# Reading an interface one mutation at a time: a minibinder against a DUF1330 domain-containing protein

The target is a DUF1330 domain-containing protein from Actinomycetes, and the binder is a 78-residue minibinder.

Target sequence: MSTDSGLPPDDRCTVDPRRGQFAQLSALPPDEPVTMLNLLRYREVADYSGAEDLTPVEPITGAEAYRIYTEGAMPHLRAAGAQVISHGQCGPTVIGPADEEWDSILIVRYPNPAAFVDMVKAPEYQSLSRHRTAALADARLIATSV

Starting binder sequence: QSFLEHAANILRRLVESGSASYNLLRRIIRRFKEAGEKGDEDAERLYRYFEKLFEESIGRDYQEIAEIMYEAVLKALQ

Here is the predicted structure of the unmutated complex.
């Protein structure tokens, strides 16, 4: 009887880049578009313990916190030249671990990797992205070639 | 009575924000199952209702399903 039968390890749940992961974008072709695939699983209640200044007067859901983030992020995406390719709700996992759940996908294309990197590094965007961190129980952000 | 109040608040927010989805509602239904297993008779009854509702509604508008669930929880709180 194994403790790893269908249970993810604690460090598999991640919502922000870990050390070294963000820097990998520098290896992408600098003059080609990059399409960023988001898989998102929301917290039931958003966790603002890492951003007390943003804590809502009453608790909000992870989905609500993510919407605050995406609404605030739209001007930044436009300034970066980004295009939202797809934003959709996830249904059941057809192939994958039996307990794997995702709530939404978000697919965004940037004109080049620097457009994405510069947007994410901007202080105004980083301040806003704390709503994203509060919203998510788990996420993947994967660069693709279109 | 903190579970039913919590669940009502979560469902209200999902309804108001239009963010209900297949897996969000499934997780909420599991919370009712867990509360029923701990002896909350209202949660047990609502779990059985929501499980059947959800099974019969696969592929339907999850906004509508969330609204039905929310109303049922409000009724149980009265």
């Amino acid at each position: 009887m194994s403790t790893d039968s269908g249970l993810p390890p604690d460090d598999r749940c991640t919502v922000d880049p870990r050390r070294g992961q963000f820097a990998q974008l520098s290896a992408l072709p600098p003059d080609e578009p990059v399409t960023m695939l988001n898989l998102l699983r929301y917290r039931e209640v958003a966790d603002y313990s890492g951003a007390e200044d943003l804590t809502p007067v009453e608790p909000i859901t992870g989905a609500e916190a993510y919407r605050i983030y995406t609404e605030g992020a739209m001007p930044h995406l436009r300034a970066a030249g980004a295009q939202v390719i797809s934003h959709g709700q996830c249904g059941p996992t057809v192939i994958g671990p039996a307990d794997e759940e995702w709530d939404s996908i978000l697919i965004v294309r940037y004109p080049n990797p620097a457009a994405f990197v510069d947007m994410v590094k901007a202080p105004e965007y980083q301040s806003l992205s704390r709503h994203r961190t509060a919203a998510l129980a788990d996420a993947r952000l994967i660069a693709t070639s279109v | 009575q903190s579970f039913l109040e919590h669940a009502a608040n979560i469902l209200r927010r999902l309804v108001e924000s239009g963010s209900a989805s297949y897996n969000l509602l499934r997780r909420i239904i599991r919370r009712f199952k867990e509360a029923g297993e701990k002896g909350d008779e209202d949660a047990e009854r609502l779990y059985r209702y929501f499980e059947k509702l959800f099974e019969e509604s696969i592929g339907r508008d999850y906004q509508e399903i969330a609204e039905i669930m929310y109303e049922a929880v409000l009724k149980a709180l009265q």

The structures and binding effects described here are computed, not measured: plausible, but only predictions.

## R13→K

R13 sits on the binder's helix 1. In the template, which for now is the starting design, it forms salt bridges with the target's E58 and E64, its side chain hydrogen-bonds to the backbone of P59, and it lies against I60 and T61. Lysine keeps the positive charge but has a narrower head group.

Characterise the effect of R13→K on binding to the target.

Prediction: Unfavourable. Binding suffers badly, and the model no longer finds a placement it trusts, so there are no new contacts to read. A likely reason is that lysine's single amine cannot serve as many partners at once as arginine's broad head group. The template keeps R13.

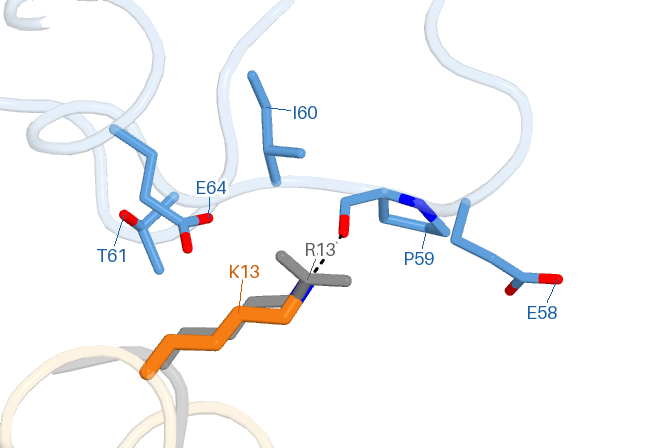
R13→K on the binder, with the old side chain in gray, the new one in orange and target residues E58, P59, I60, T61 and E64 in blue. In every panel, a dashed line is a polar contact in that particular model; the text goes by what most predictions agree on, which may be fewer bonds.

## R12→K, Y22→R and R27→K

This step changes three binder residues together. R12, on helix 1, makes only marginal contact with the target's E58. Y22, at the start of helix 2, rests its ring on G91 and P92. R27, further along helix 2, forms salt bridges with E101 and D103 and lies against R41.

A plainly worded question: after these three mutations, is the binding to the target going down?

Prediction: Yes, it goes down, and by a large margin. The model offers no reliable pose for the triple mutant. Two of the swaps preserve positive charge, while Y22→R replaces an aromatic ring with a charged chain. Since the three arrive together, the loss cannot be pinned on any one of them. The template is unchanged.

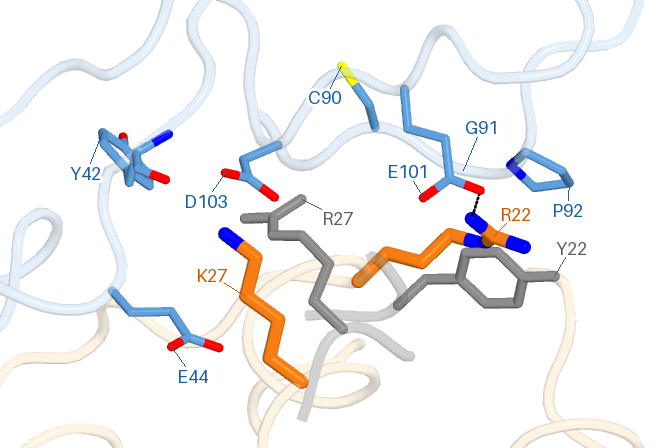
Y22→R and R27→K on the binder, near target residues Y42, E44, C90, G91, P92, E101 and D103.

## N23→D

N23 is on helix 2 of the binder. Its side chain hydrogen-bonds to the backbone of the target's G91 and W102, and it also packs against E101. Aspartate is almost the same size as asparagine, but carries a negative charge.

In the computational model, does N23→D tighten or loosen the complex with the target?

Prediction: It loosens the complex, severely, and no dependable pose remains. The probable problem is charge: the mutation places a negative group beside the target's own negative E101, where the neutral amide sat comfortably. N23 stays in the template.

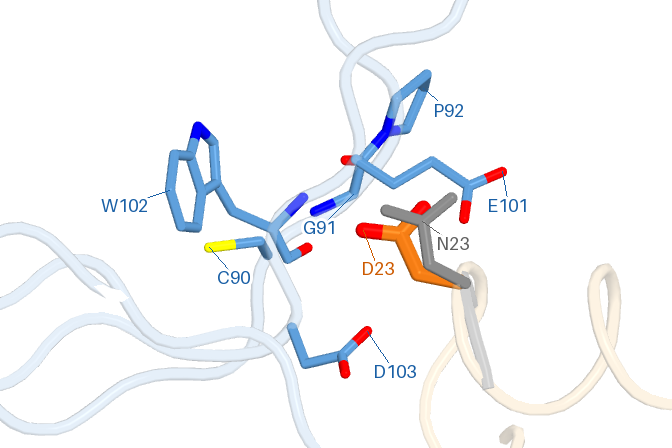
N23→D laid onto the earlier design's pose, near target residues C90, G91, P92, E101, W102 and D103.

## R13→H

Back to helix 1, and to the arginine that pairs with the target's E58 and E64 and hydrogen-bonds to the backbone of P59. Histidine is shorter, and it is mostly uncharged at neutral pH.

Does R13→H compromise recognition of the target?

Prediction: Yes, recognition is strongly compromised, again without a pose worth trusting. The inference is that a shorter, largely neutral side chain is a poor partner for two glutamates. The template still has R13.

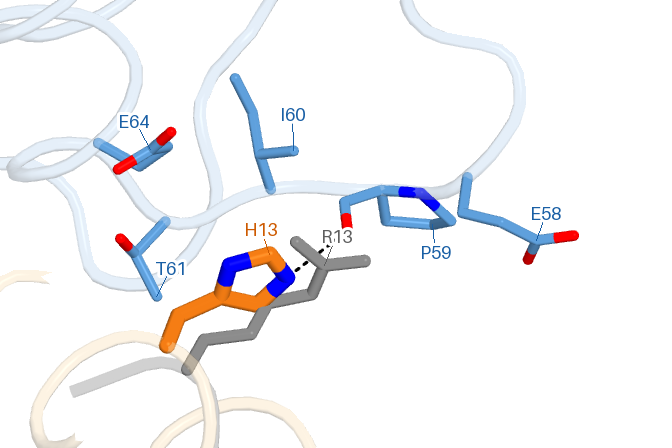
R13→H on the binder, facing target residues E58, P59, I60, T61 and E64.

## R13→I

The same position now receives a purely greasy side chain. Isoleucine could in principle still lie against the target's I60 and T61, as R13 does, but it has nothing to offer E58, E64 or the backbone of P59.

If the binder carried R13→I, would its binding to the target get stronger?

Prediction: No, it would weaken instead, and by a lot. No confident arrangement of the complex emerges. Isoleucine can neither carry charge nor hydrogen-bond through its side chain, which probably leaves the two glutamates unanswered. R13 remains.

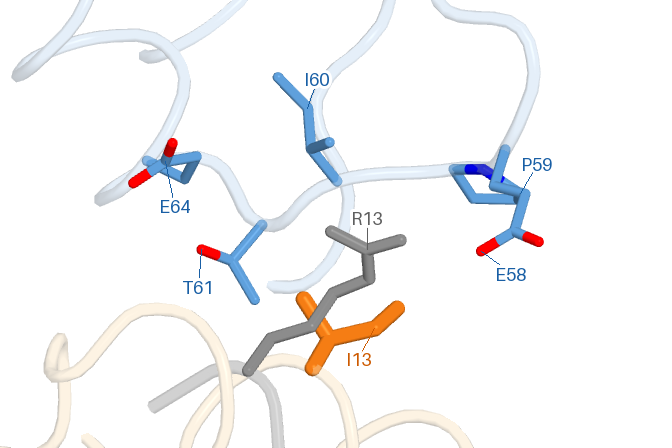
R13→I on the binder, beside target residues E58, P59, I60, T61 and E64.

## Y22→H

Y22 opens helix 2 of the binder and lies on the target's G91 and P92, a small patch within a loop. Histidine is a smaller and more polar ring.

Characterise the binding outcome of Y22→H.

Prediction: Unchanged binding. H22 still packs on G91 and P92, while the neighbouring N23 shifts its packing from E101 to G91. Both side chains are flat aromatic rings, which may be why the exchange costs nothing. As there is no gain, the template keeps Y22.

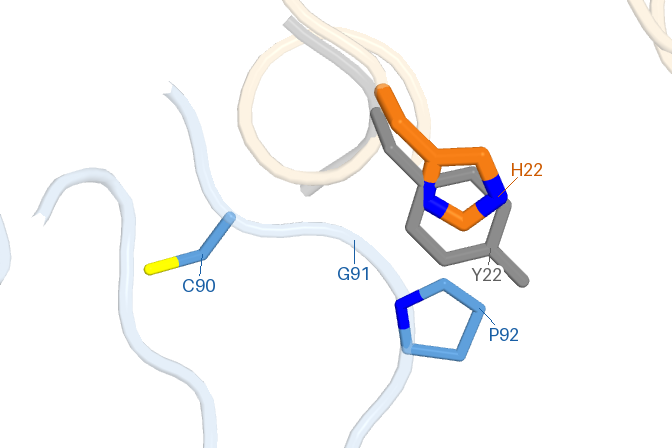
Y22→H on the binder, over target residues C90, G91 and P92.

## R27→W

R27, on the binder's helix 2, forms salt bridges with the target's E101 and D103 and packs on R41 and E101. Tryptophan is large and aromatic, with no charge.

Characterise the effect of R27→W on binding to the target.

Prediction: Unfavourable. Binding suffers heavily, and the modelled pose cannot be relied on. The likely cause is the loss of positive charge opposite two acidic residues, which extra bulk does not replace. The template holds on to R27.

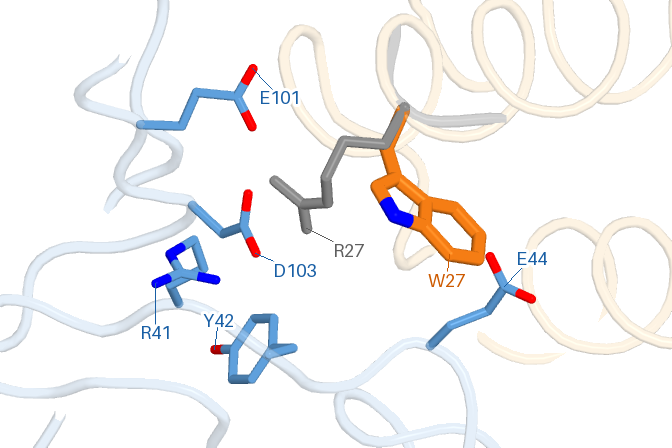
R27→W laid onto the earlier design's pose, near target residues R41, Y42, E44, E101 and D103.

## R26→K

R26 is next door on helix 2 and forms a salt bridge with the target's E101. It is not alone there: the binder's R27 and R30 pair with the same glutamate.

Put simply: after the R26→K mutation, is the binding to the target going down?

Prediction: No, it goes up instead, by a clear step. K26 hardly reaches E101, so its salt bridge is gone, but R27 gains a side-chain hydrogen bond to the backbone of E101. One reading is that three arginines around one glutamate were more than it needed, so R26 could be spared. K26 is carried forward in the template.

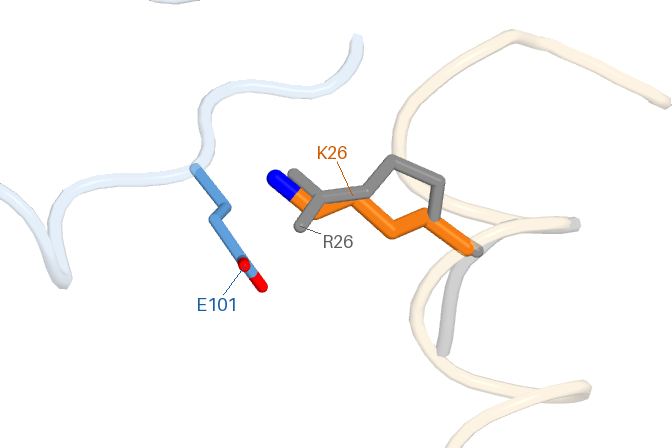
R26→K on the binder, near target residue E101.

## K38→A

K38 lies towards the end of the binder's helix 2 and has no lasting contact with the target. Alanine removes both its charge and its long chain.

In the computational model, does K38→A tighten or loosen the complex with the target?

Prediction: Neither; the modelled complex is essentially unchanged. A38 touches nothing on the target either, which fits a position outside the interface. K38 stays.

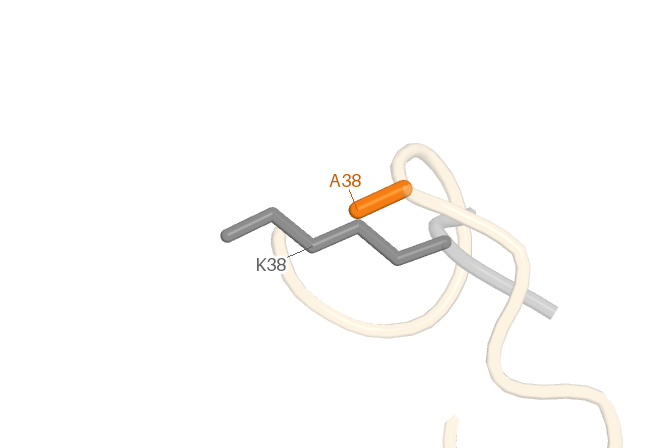
K38→A on the binder, with no target residue close enough to be drawn.

## L24→M

L24, on helix 2, packs against the target's D103. Methionine is also hydrophobic, but its chain is longer and more flexible.

Does L24→M compromise recognition of the target?

Prediction: No, recognition improves by a clear step. M24 keeps its packing on D103 and adds Y42. The longer, unbranched side chain probably accounts for the extra reach. The template now carries K26 and M24.

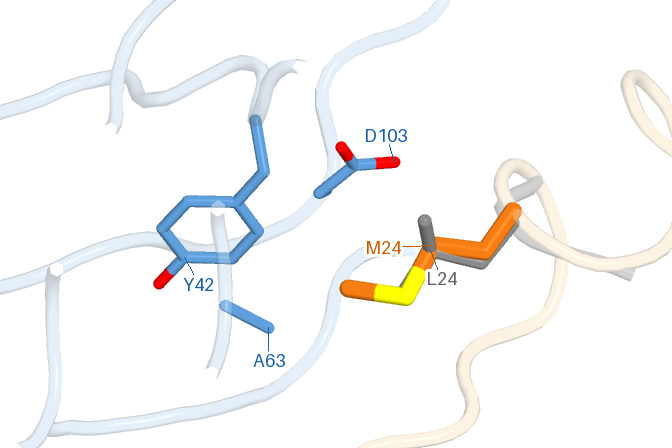
L24→M on the binder, near target residues Y42, A63 and D103.

## S17→T

S17 is near the end of helix 1, where its backbone, not its side chain, hydrogen-bonds to the target's R67. Threonine keeps the hydroxyl and adds a methyl group.

If the binder carried S17→T, would its binding to the target get stronger?

Prediction: No, binding would stay about the same. T17 packs on E64, but the backbone hydrogen bond to R67 no longer appears. The new contact and the lost one may roughly cancel. S17 is retained.

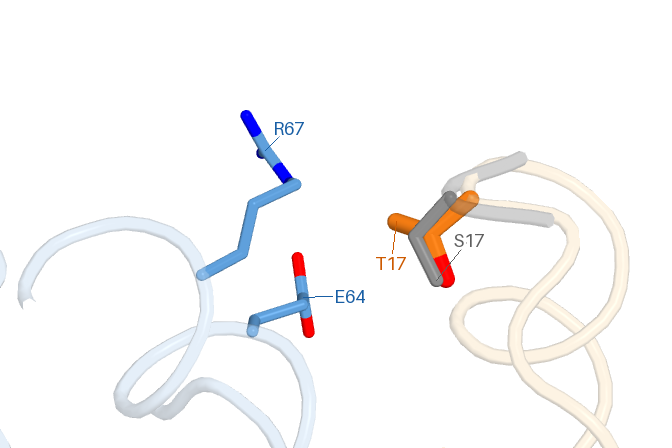
S17→T on the binder, near target residues E64 and R67.

## R13→K, Y22→Q and N23→Y

Three binder positions change at once. R13 pairs with the target's E64, packs on I60 and T61, and hydrogen-bonds to the backbone of P59. Y22 covers G91 and P92. N23 hydrogen-bonds through its side chain to the backbone of G91 and W102.

Characterise the binding outcome of this triple mutation.

Prediction: Severely impaired binding, with no credible pose. R13→K alone was predicted to be very damaging in the starting design, so it may be enough to explain this result. The parts played by Q22 and Y23 cannot be separated. The template does not change.

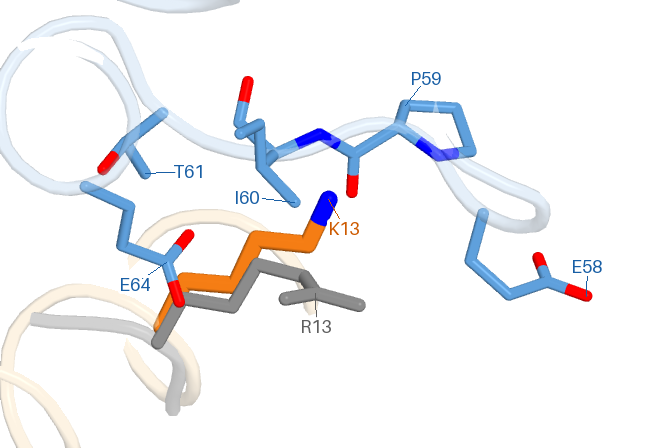
R13→K laid onto the earlier design's pose, near target residues E58, P59, I60, T61 and E64.

## Y22→H, on the updated template

This mutation returns in a new context, with K26 and M24 now present on the same helix. Y22 still packs on the target's G91 and P92.

Characterise the effect of Y22→H on binding to the target.

Prediction: Neutral; binding is unaltered. H22 again lies on G91 and P92. The match with the earlier result suggests that either aromatic ring suits this patch. Y22 stays in the template.

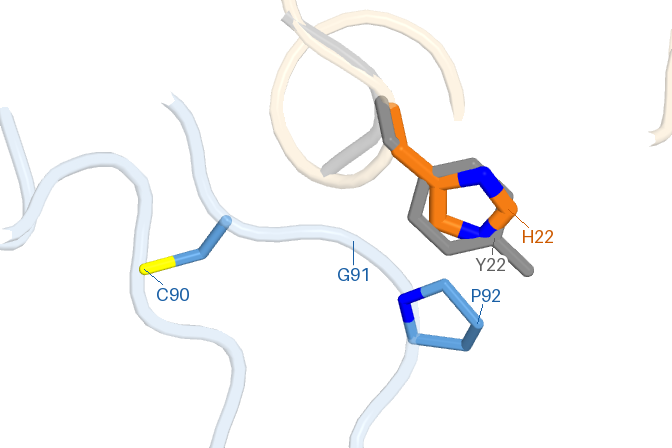
Y22→H on the updated binder, over target residues C90, G91 and P92.

## R13→H, S17→Q and S21→Y

Another triple. R13 has its salt bridge with the target's E64 and its contacts with P59, I60 and T61. S17 offers its backbone to R67. S21, in the loop between helices 1 and 2, packs on Q89.

In simple words: after these three mutations, is the binding to the target going down?

Prediction: Yes, it goes down, by a large margin. Yet there are new contacts. Q17 hydrogen-bonds to T61 and to the backbone of P59 and T61, and Y21 packs on Y42, A63, Q89 and D103. H13, however, is left with only P59. The lost charge pairing with E64 is a plausible reason, and R13→H was very damaging alone in the starting design, but the three effects remain entangled. The template stands.

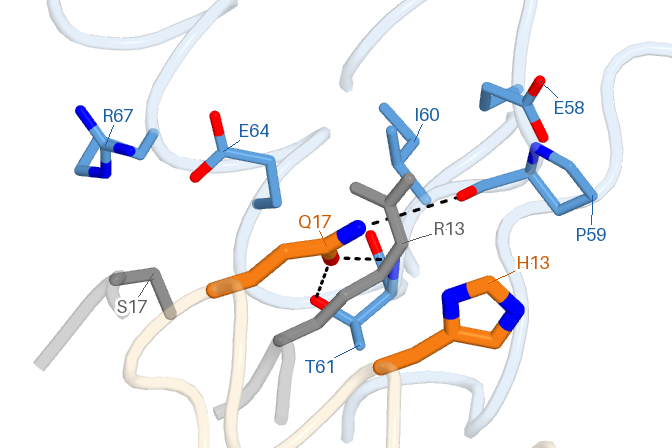
R13→H and S17→Q on the binder, near target residues E58, P59, I60, T61, E64 and R67.

## A7→Y

A7, on helix 1, has no steady contact with the target. Its neighbours do: H6 hydrogen-bonds to E44, and I10 packs on the same residue. Tyrosine brings a large ring with a hydroxyl.

In the computational model, does A7→Y tighten or loosen the complex with the target?

Prediction: It tightens the complex by a clear step. Y7 both hydrogen-bonds to E44 and packs on it, while the contacts from H6 and I10 disappear. Probably one side chain that is both polar and broad does the work of two. The template now carries Y7, M24 and K26.

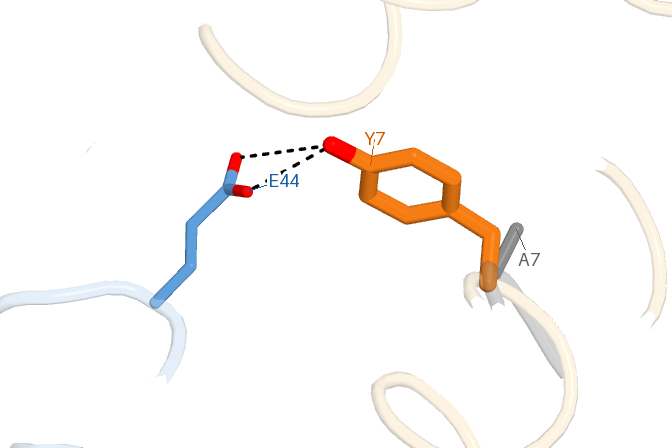
A7→Y on the binder, reaching target residue E44.

## R27→V

R27 now has salt bridges with the target's E101 and D103, a side-chain hydrogen bond to the backbone of E101, and packing on R41. Valine is short, branched and hydrophobic.

Does R27→V compromise recognition of the target?

Prediction: Yes, recognition is badly compromised. V27 packs only on E44, and small packing gains by N23 on W102 and R31 on E44 do not make up the difference. As with tryptophan here, the likely cause is the missing positive charge beside E101 and D103. R27 stays.

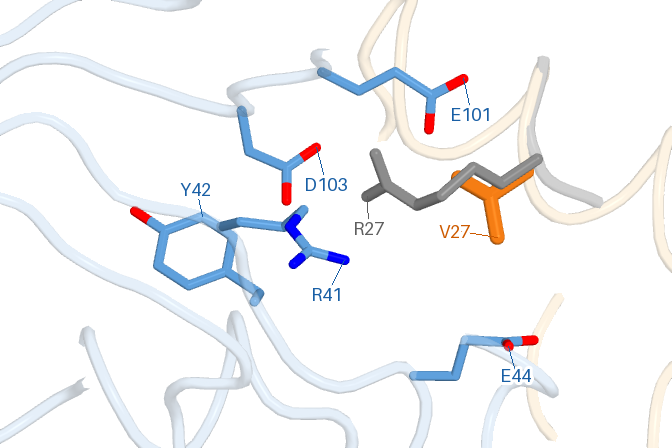
R27→V on the binder, near target residues R41, Y42, E44, E101 and D103.

## S21→A

S21, in the loop before helix 2, packs on the target's Q89. Alanine removes the hydroxyl and little else.

If the binder carried S21→A, would its binding to the target get stronger?

Prediction: No, binding would stay about the same. A21 packs on Q89 just as serine did, so the hydroxyl was probably contributing little. The template keeps S21.

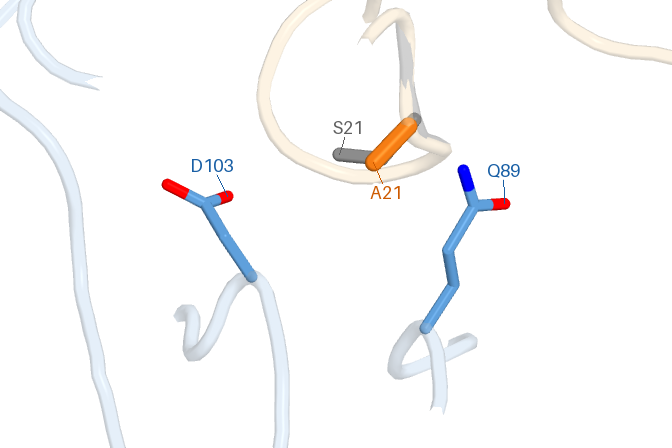
S21→A on the binder, near target residues Q89 and D103.

## S21→A, Y62→M and I65→V

S21→A comes back with two partners. Y62 and I65 both sit on helix 4 of the binder, and neither has a steady contact with the target.

Characterise the binding outcome of this triple mutation.

Prediction: Improved binding, by a clear step. A21 still packs on Q89, M62 and V65 still touch nothing on the target, and M24 gains a backbone hydrogen bond to D103. S21→A was neutral alone on this same template, so the gain seems to need one or both helix 4 mutations, perhaps in combination with A21. The contacts do not explain how. All three mutations are carried forward.

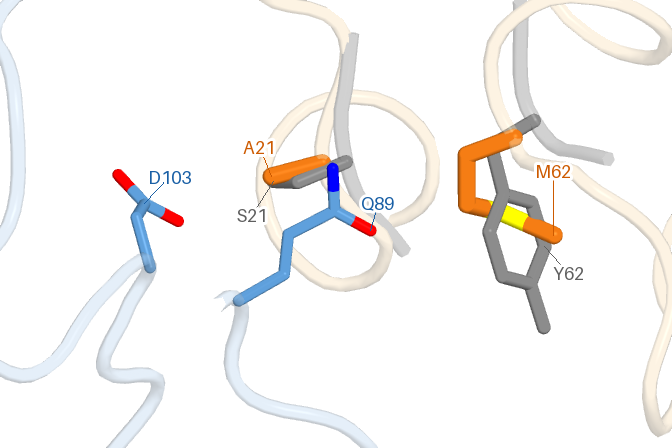
S21→A and Y62→M on the binder, with target residues Q89 and D103.

## The final design

The best design overall is this last one, with A7→Y, S21→A, L24→M, R26→K, Y62→M and I65→V. It is predicted to bind far better than the starting design, and its modelled interface is confident.

Final binder sequence: QSFLEHYANILRRLVESGSAAYNMLKRIIRRFKEAGEKGDEDAERLYRYFEKLFEESIGRDMQEVAEIMYEAVLKALQ

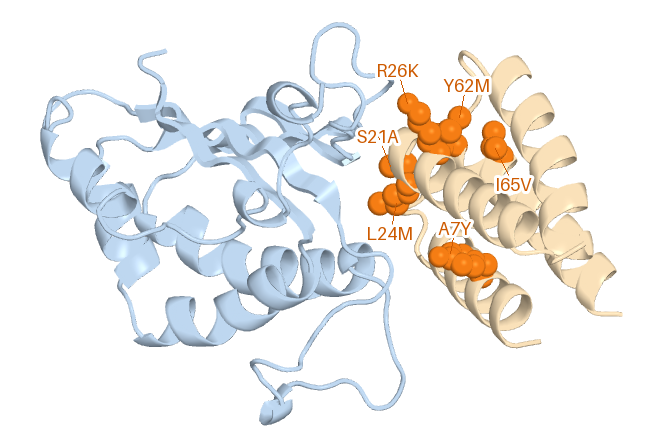
The whole final complex, with the target in pale blue, the binder in pale orange and the side chains that differ from the start as orange spheres.

## What this target wants from a binder

The target presents a row of acidic residues, E44, E58, E64, E101 and D103, and the predictions favor answering them with well-placed positive charge. Position 13 matters most clearly. It wants arginine, facing E58 and E64, and lysine, histidine and isoleucine each bring a large predicted loss. Position 27 also wants arginine, against E101 and D103. Tryptophan and valine both fail there, while lysine was tried only in a failing group. R30 and R31 pair with E101 and E44, but were never varied.

Not every arginine is precious. At position 26 the predictions favor lysine, even though its salt bridge is lost.

Position 23 favors asparagine, a neutral polar side chain that hydrogen-bonds to the backbone of G91 and W102. A negative charge there is predicted to be very harmful; tyrosine remains unresolved. Position 22 favors an aromatic ring over G91 and P92, with tyrosine and histidine equivalent. Arginine and glutamine appeared there only within failing groups.

Around these anchors, position 24 favors a long, flexible hydrophobic side chain such as methionine, against Y42 and D103. Position 7 favors tyrosine, which can both pack on E44 and hydrogen-bond to it. Position 21 accepts serine or alanine against Q89, and position 17 accepts serine or threonine.

Above all, the predictions advise against giving up the arginines at 13 and 27 or placing negative charge at 23. They also caution against counting contacts: one variant gained several and still fell far behind once R13 was gone. Finally, residues away from the target may matter, as the helix 4 changes hint, though which one helps, and how, stays open.